The target is a SnoaL-like protein from Panacagrimonas perspica.

Target sequence: MSVNTNADRIARDFFAAFRSGDVRSMTSLCDERATIRHVAGDFPRTQRFERSEGHVVSIGRTLWTEMLTSFETLEHRVLWVESDADGNCACSVEMKGVQTRPYAGIPSRGGRMDLPVLYLFKHNDAGKISEIAAYWDGREMRRQLAAVA

Starting minibinder sequence: DDEDDDDEKRKLRDDALKELKKFYFKMKKEADELKEILDEVEEDEDDEDDEDDEEEAEELKEEIKFMLVELEQMEKVIKRFRKKYKQR

This is the structural model for those sequences.
Amino acid sequence: MSVNTNADRIARDFFAAFRSGDVRSMTSLCDERATIRHVAGDFPRTQRFERSEGHVVSIGRTLWTEMLTSFETLEHRVLWVESDADGNCACSVEMKGVQTRPYAGIPSRGGRMDLPVLYLFKHNDAGKISEIAAYWDGREMRRQLAAVA
Amino acid sequence: DDEDDDDEKRKLRDDALKELKKFYFKMKKEADELKEILDEVEEDEDDEDDEDDEEEAEELKEEIKFMLVELEQMEKVIKRFRKKYKQR
């Protein structure tokens, strides 16, 4: 009766769909009221980009689509998944990609990113994702993408 | 050789905990910096002749509140990982 096994599978399915560019499948793994937050660890007073928090069915789909359209060879490699009986799941991911369009206010210079990202998922009793929080170093992302080949 | 899988999983887990702690301390440092800036702005609140400082203070309070919520969530995850690691 452990939610852990299903949570691990769901998290891996989420990133498999992300790798395939299948935003519809990513959304279908989530509860219809699911929320998402992107916490990039970059909160300068003078630079606040787009809203990074909202419902999966609107804001989340937009955030995922923007990333998928802004990077070629976008890859999320799951490094580990840990879950508990209360529906919490932590997932460490290596995120790679080559920028081809502006993203998060960063103009495209063909830069490459290779970043660790921590995903925290919460699951409800129906086995759906009810909450997503993604954490990464936004200053490092900006530094990597601004580097000129 | 098959026992290398367990060592590999442990190493990945340790690396993930280290990365999570890095995120936590980086965010904590940024929140502390914002608190210092807020303190400076609030010293000017006694001079009610600058409306821009009052608006800046409210924006800073909101940003700090958001970061503190996320720091609390990260603390819960770190504590949970530490517990699992210690048990096994």

All structures and effects on binding described here come from computation, and none has been measured.

The binder mutant F23E is predicted to bind worse than the starting design, which remains the parent sequence. In the binder's first helix, Phe23 rests against target Tyr135 and Trp136. The mutant cannot be placed reliably, but a charged carboxylate is probably a poor replacement for a ring among these aromatics.

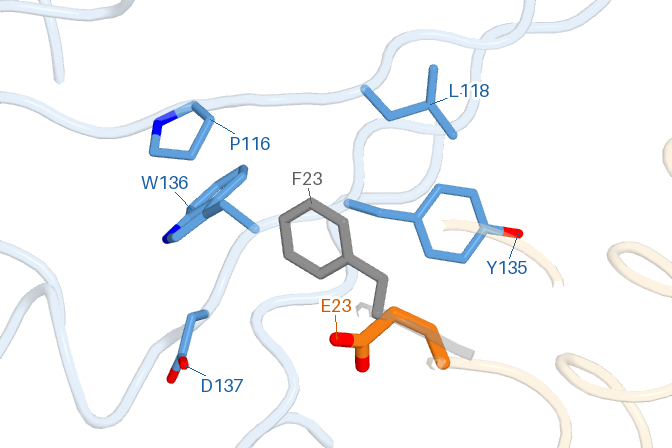
F23E near target Tyr135 and Trp136, with the old side chain gray, the new one orange and target residues blue. Dashes in these pictures mark polar contacts in a single prediction; a bond that most other predictions lack is treated as absent in the text.

I37P+F81W leaves predicted binding about the same and is not kept. Binder Pro37 meets target Arg45 more closely than isoleucine does. On the second helix, Trp81 retains the phenylalanine's contacts with target Trp80 and Glu82 but loses Ala90. Contacts also come and go elsewhere, so gains and losses may cancel.

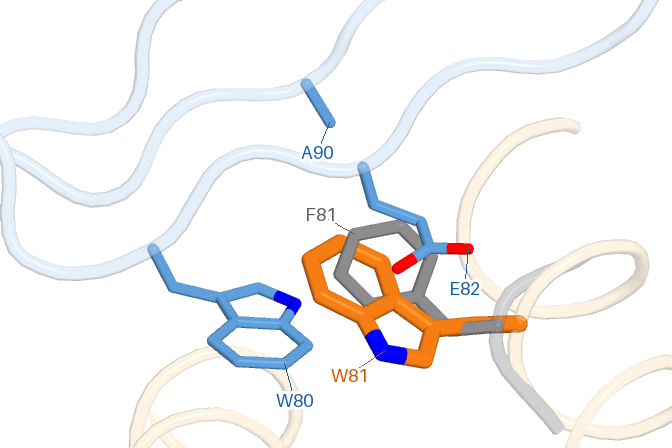
F81W beside target Trp80, Glu82 and Ala90.

With E56D, the modelled interaction is essentially unchanged, and the parent sequence stands. The shorter acid on the second helix gives up a salt bridge to target Arg45 and only grazes Arg48, suggesting that this bridge contributes little.

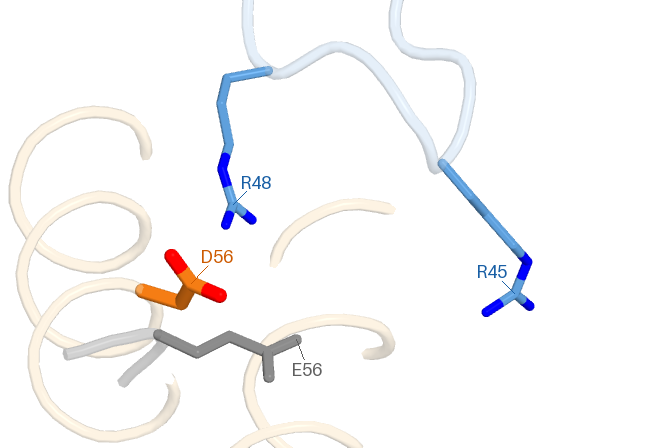
E56D with target Arg45 and Arg48.

F23S comes out behind in the prediction, with no dependable binding geometry. Serine is too small to cover target Tyr135 and Trp136 as phenylalanine does. Since neutral and charged replacements both lose, the missing ring is the likely common cause.

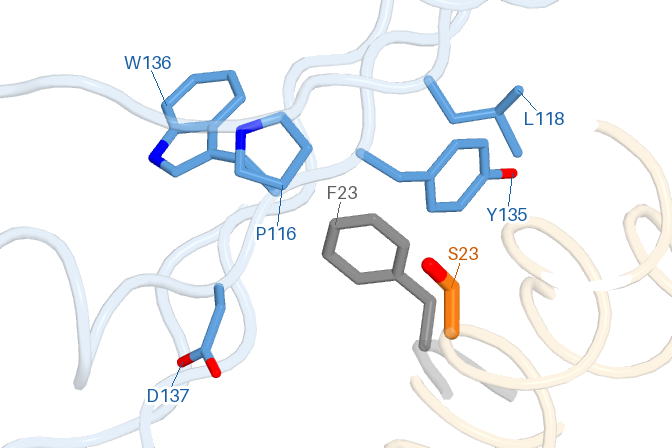
F23S near target Leu118, Tyr135 and Trp136.

The modelled interface deteriorates with E19L+L20N. In the parent's first helix, Glu19 just brushes target Pro116, while Leu20 lies against target Leu118. A polar asparagine plausibly spoils that hydrophobic pairing, although the mutant's placement is uncertain and the substitutions are not separated.

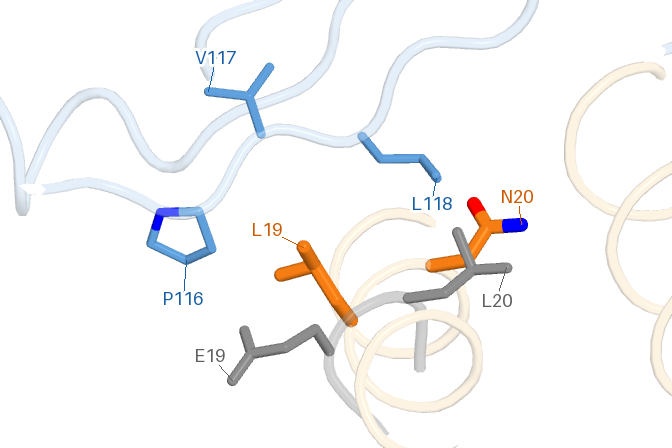
E19L+L20N beside target Pro116, Val117 and Leu118.

A16E+E70I+M74K is inferior by the score. In the parent, binder Ala16 touches target Trp80, and binder Met74 touches target Tyr135. Binder Glu70 lies against target Val39, forms a salt bridge with Arg37 and hydrogen-bonds to Tyr135. The mutant brings charges to nonpolar contacts and removes the bonding carboxylate. Any of these could hurt, and no reliable structure distinguishes them.

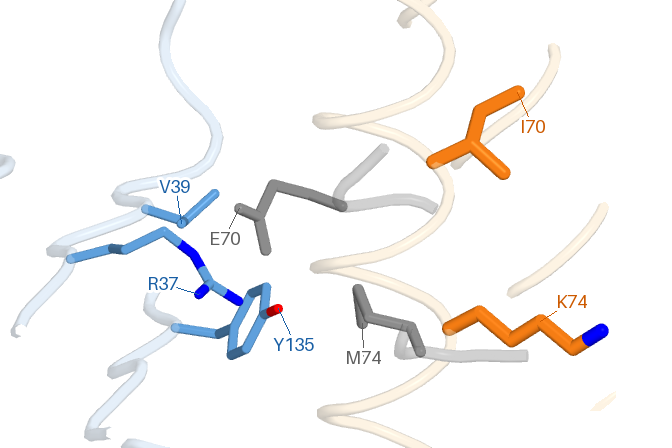
E70I+M74K laid onto the earlier design's pose, with target Arg37, Val39 and Tyr135.

K26V scores about level with the parent sequence and is set aside. Valine cannot reproduce the salt bridge from Lys26, on the binder's first helix, to target Asp137. The bridge may be dispensable, though the mutant's own contacts are unresolved.

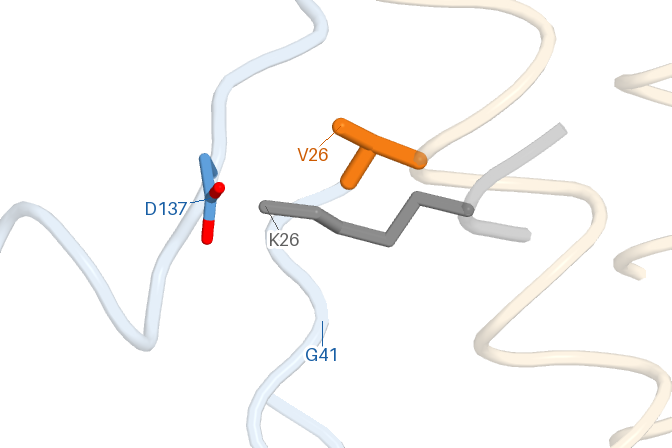
K26V near target Gly41 and Asp137.

E70D makes little difference to predicted binding, so binder Glu70 stays. Aspartate keeps the negative charge that suits target Arg37 but has less reach. Whether it still meets that arginine, or target Val39 and Tyr135, cannot be read from the uncertain model.

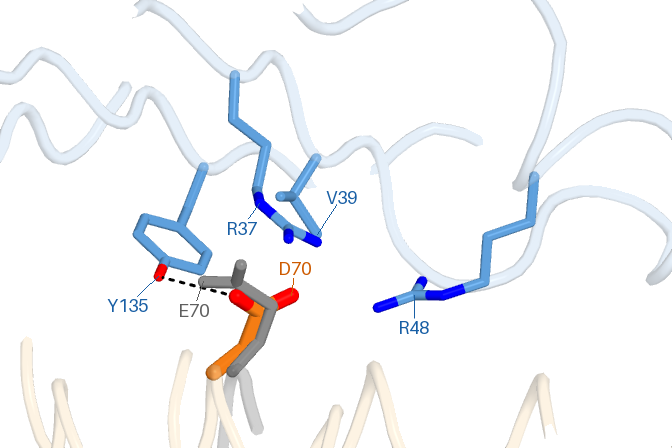
E70D with target Arg37, Val39, Arg48 and Tyr135.

For K26H, the prediction is again roughly a tie, and lysine is retained. Histidine is mostly neutral and would pair less readily with target Asp137. Its placement is unclear, but the result agrees with valine in suggesting that a positive charge is optional here.

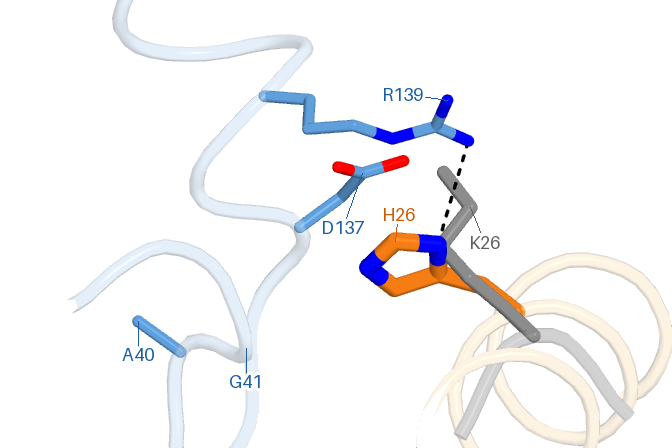
K26H near target Gly41, Asp137 and Arg139.

The modelled interaction gets weaker with F23S+L34M+L60N, and no trustworthy arrangement emerges. In the parent, binder Leu34 only skims target Phe43, and binder Leu60 has no lasting target contact. Losing the ring against target Tyr135 and Trp136 could suffice as an explanation, since F23S also loses alone.

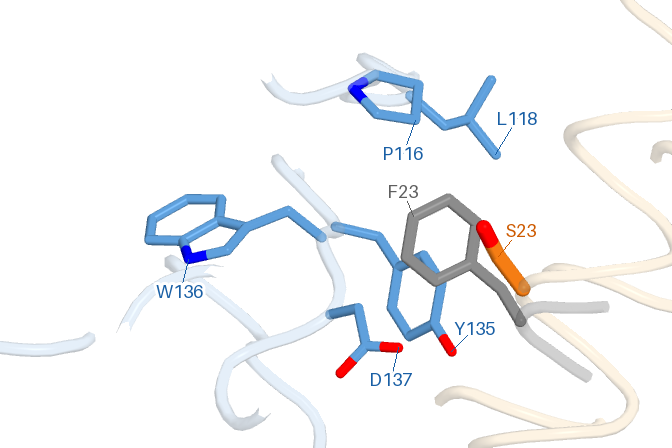
F23S among target Pro116, Leu118, Tyr135 and Trp136.

R80S is predicted to bind far better and becomes the parent sequence. On the binder's second helix, the arginine's salt bridge to target Asp84 gives way to a serine hydrogen bond with the same residue. Binder Phe81 gains contact with target Ser83, while binder Glu19 now meets target Trp80 and hydrogen-bonds to Ser92. The small side chain may let both helices settle more snugly against the target's strands.

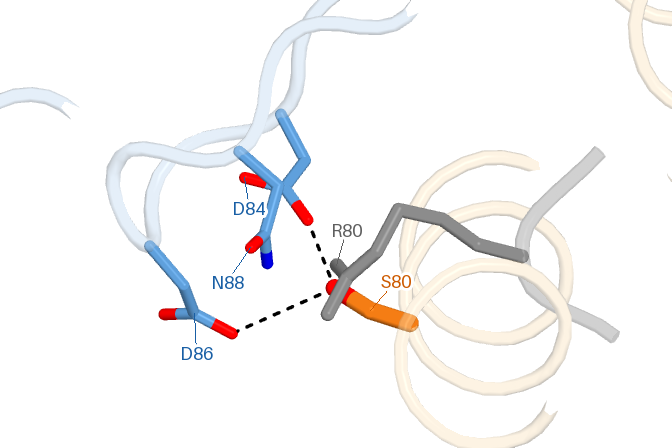
R80S beside target Asp84, Asp86 and Asn88.

L12Y+L20R falls far behind this new parent in the prediction. Binder Leu12 has no persistent target contact, whereas binder Leu20 sits against target Leu118. The mutant has no well-defined pose, but the loss echoes the mutant containing L20N. Position 20 probably needs a nonpolar side chain, though neither mutant isolates it.

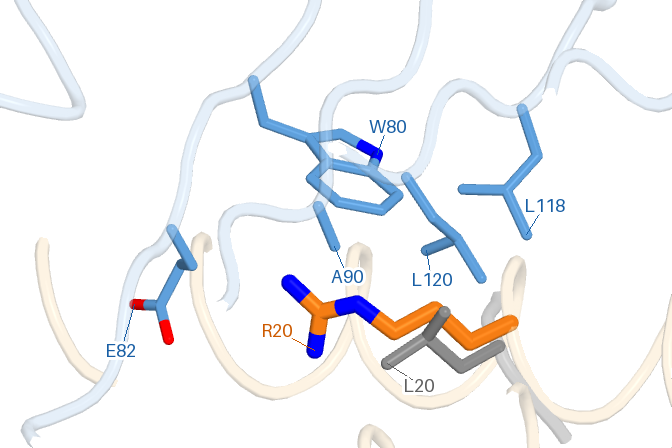
L20R near target Trp80, Ala90, Leu118 and Leu120.

A16W+E19Y is predicted to bind worse. Binder Ala16 contacts target Trp80 and Glu82, but the tryptophan lies against Ser92 and Leu118 instead. Binder Tyr19 loses the glutamate's hydrogen bonds to target Trp80 and Ser92 and scarcely reaches Pro116 and Tyr135. The whole binder shifts, and its Phe23 and Met74 lose target Leu118. The paired large rings may be too bulky for the original fit.

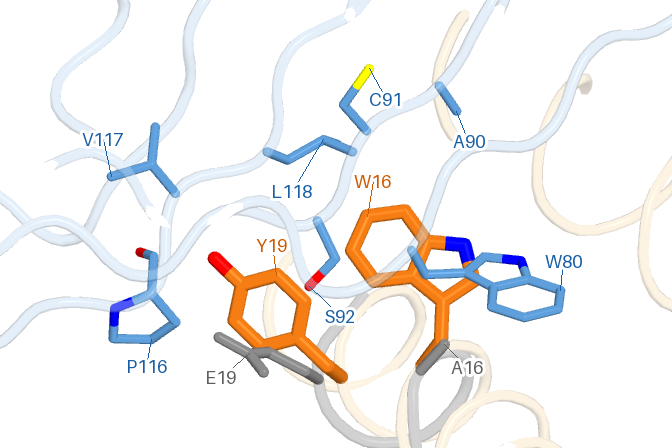
A16W+E19Y with the old binder laid onto the new pose, near target Trp80, Ser92, Pro116 and Leu118.

With E19F+M74L the modelled interface improves, and both substitutions are carried forward. Binder Phe19 trades the glutamate's hydrogen bonds for broad contact with target Trp80, Ser92, Pro116, Val117 and Leu118. Binder Leu74 keeps target Tyr135 but loses the methionine's contact with Leu118. A ring covering this largely hydrophobic strand surface is a plausible explanation, but the gain belongs to the pair.

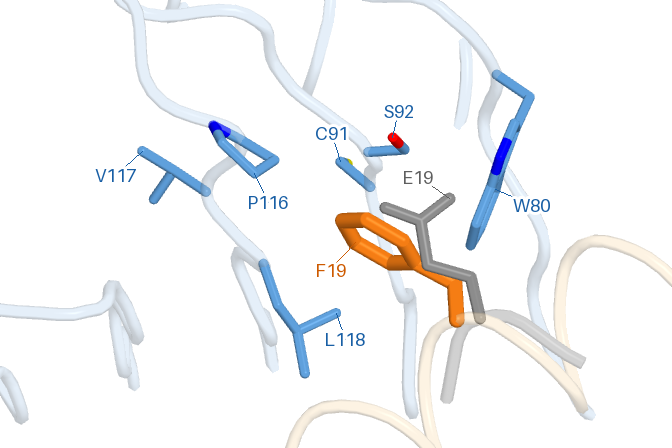
E19F with target Trp80, Ser92, Pro116, Val117 and Leu118.

A16V+E59N+V69E comes out ahead in the prediction and becomes the parent sequence. Binder Val16 touches target Trp80 and Glu82, where the preceding parent's alanine reaches only Trp80. On the second helix, Asn59 gains a glancing contact with target Arg48 and Phe49, while position 69 has no steady target partner before or after. Modest extra bulk at position 16 may help, but the individual contributions are unknown.

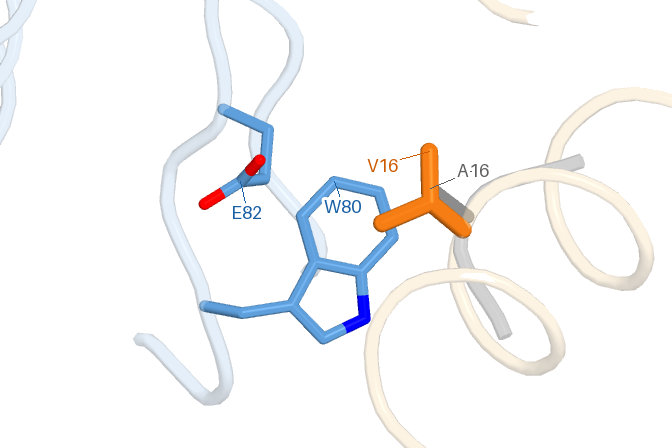
A16V beside target Trp80 and Glu82.

F19L is neither superior nor inferior by the score, so phenylalanine stays. Leucine holds target Trp80, Ser92 and Leu118 but lets go of Pro116 and Val117, and binder Phe23 also loses target Val117. Hydrophobic cover of the retained residues seems sufficient without a ring.

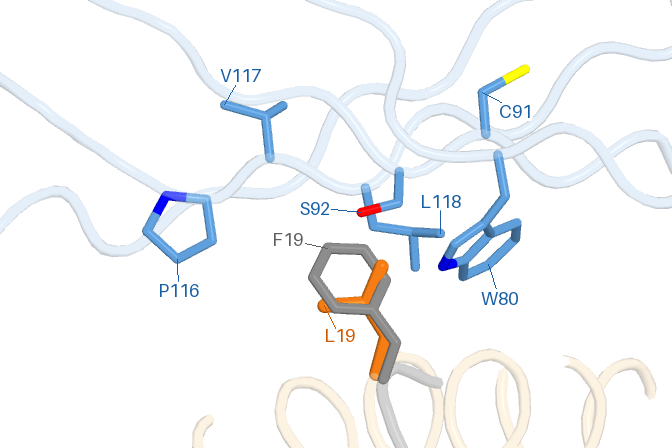
F19L among target Trp80, Ser92, Pro116, Val117 and Leu118.

E33D leaves the modelled interaction much as it is and is not adopted. Shortening this acid on the first helix removes its salt bridge to target Arg139 and leaves no steady contact. As at binder position 56, the ion pair appears to add little.

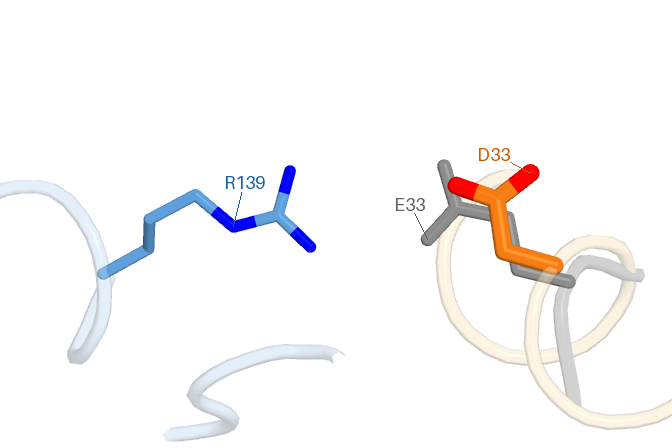
E33D with target Arg139.

The best design overall carries A16V+E19F+E59N+V69E+M74L+R80S and is predicted to bind far better than the start, with a confidently modelled interface.

Final sequence: DDEDDDDEKRKLRDDVLKFLKKFYFKMKKEADELKEILDEVEEDEDDEDDEDDEEEAENLKEEIKFMLEELEQLEKVIKSFRKKYKQR

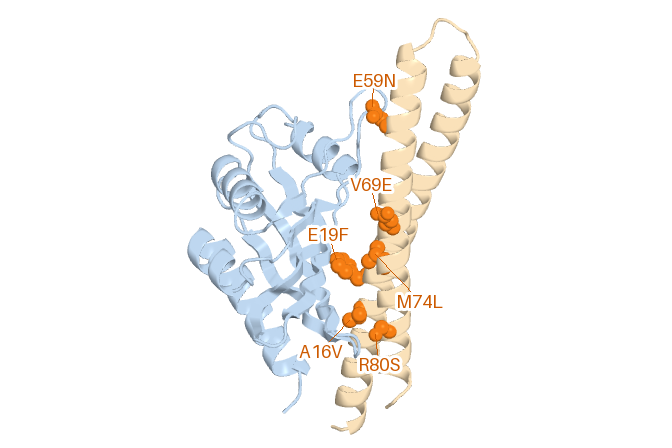
The whole final complex, with the target pale blue, the binder pale orange and side chains that differ from the start as orange spheres.

For this target, the predictions favor a hydrophobic face on the binder's first helix, covering target Trp80, Leu118, Tyr135 and Trp136. That means phenylalanine at binder position 23, leucine at 20, phenylalanine or leucine at 19, and a compact residue such as valine at 16.

On the second helix they favor a small hydrogen-bonding serine at position 80, facing target Asp84 and Asp86, the clearest gain from a single substitution. Nonpolar binder residues at 74, 77 and 81 meet target Tyr135, Leu120 and the Glu82 to Asp84 stretch, respectively. An acid at binder position 70 complements target Arg37, and binder Lys84 pairs with target Glu82.

The salt bridges from binder positions 26, 33 and 56 appear to matter little individually. The predictions argue against small polar or acidic replacements for binder Phe23 and, less certainly because the evidence comes from combined substitutions, against polar or charged residues at 20 and large rings at 16 and 19 together.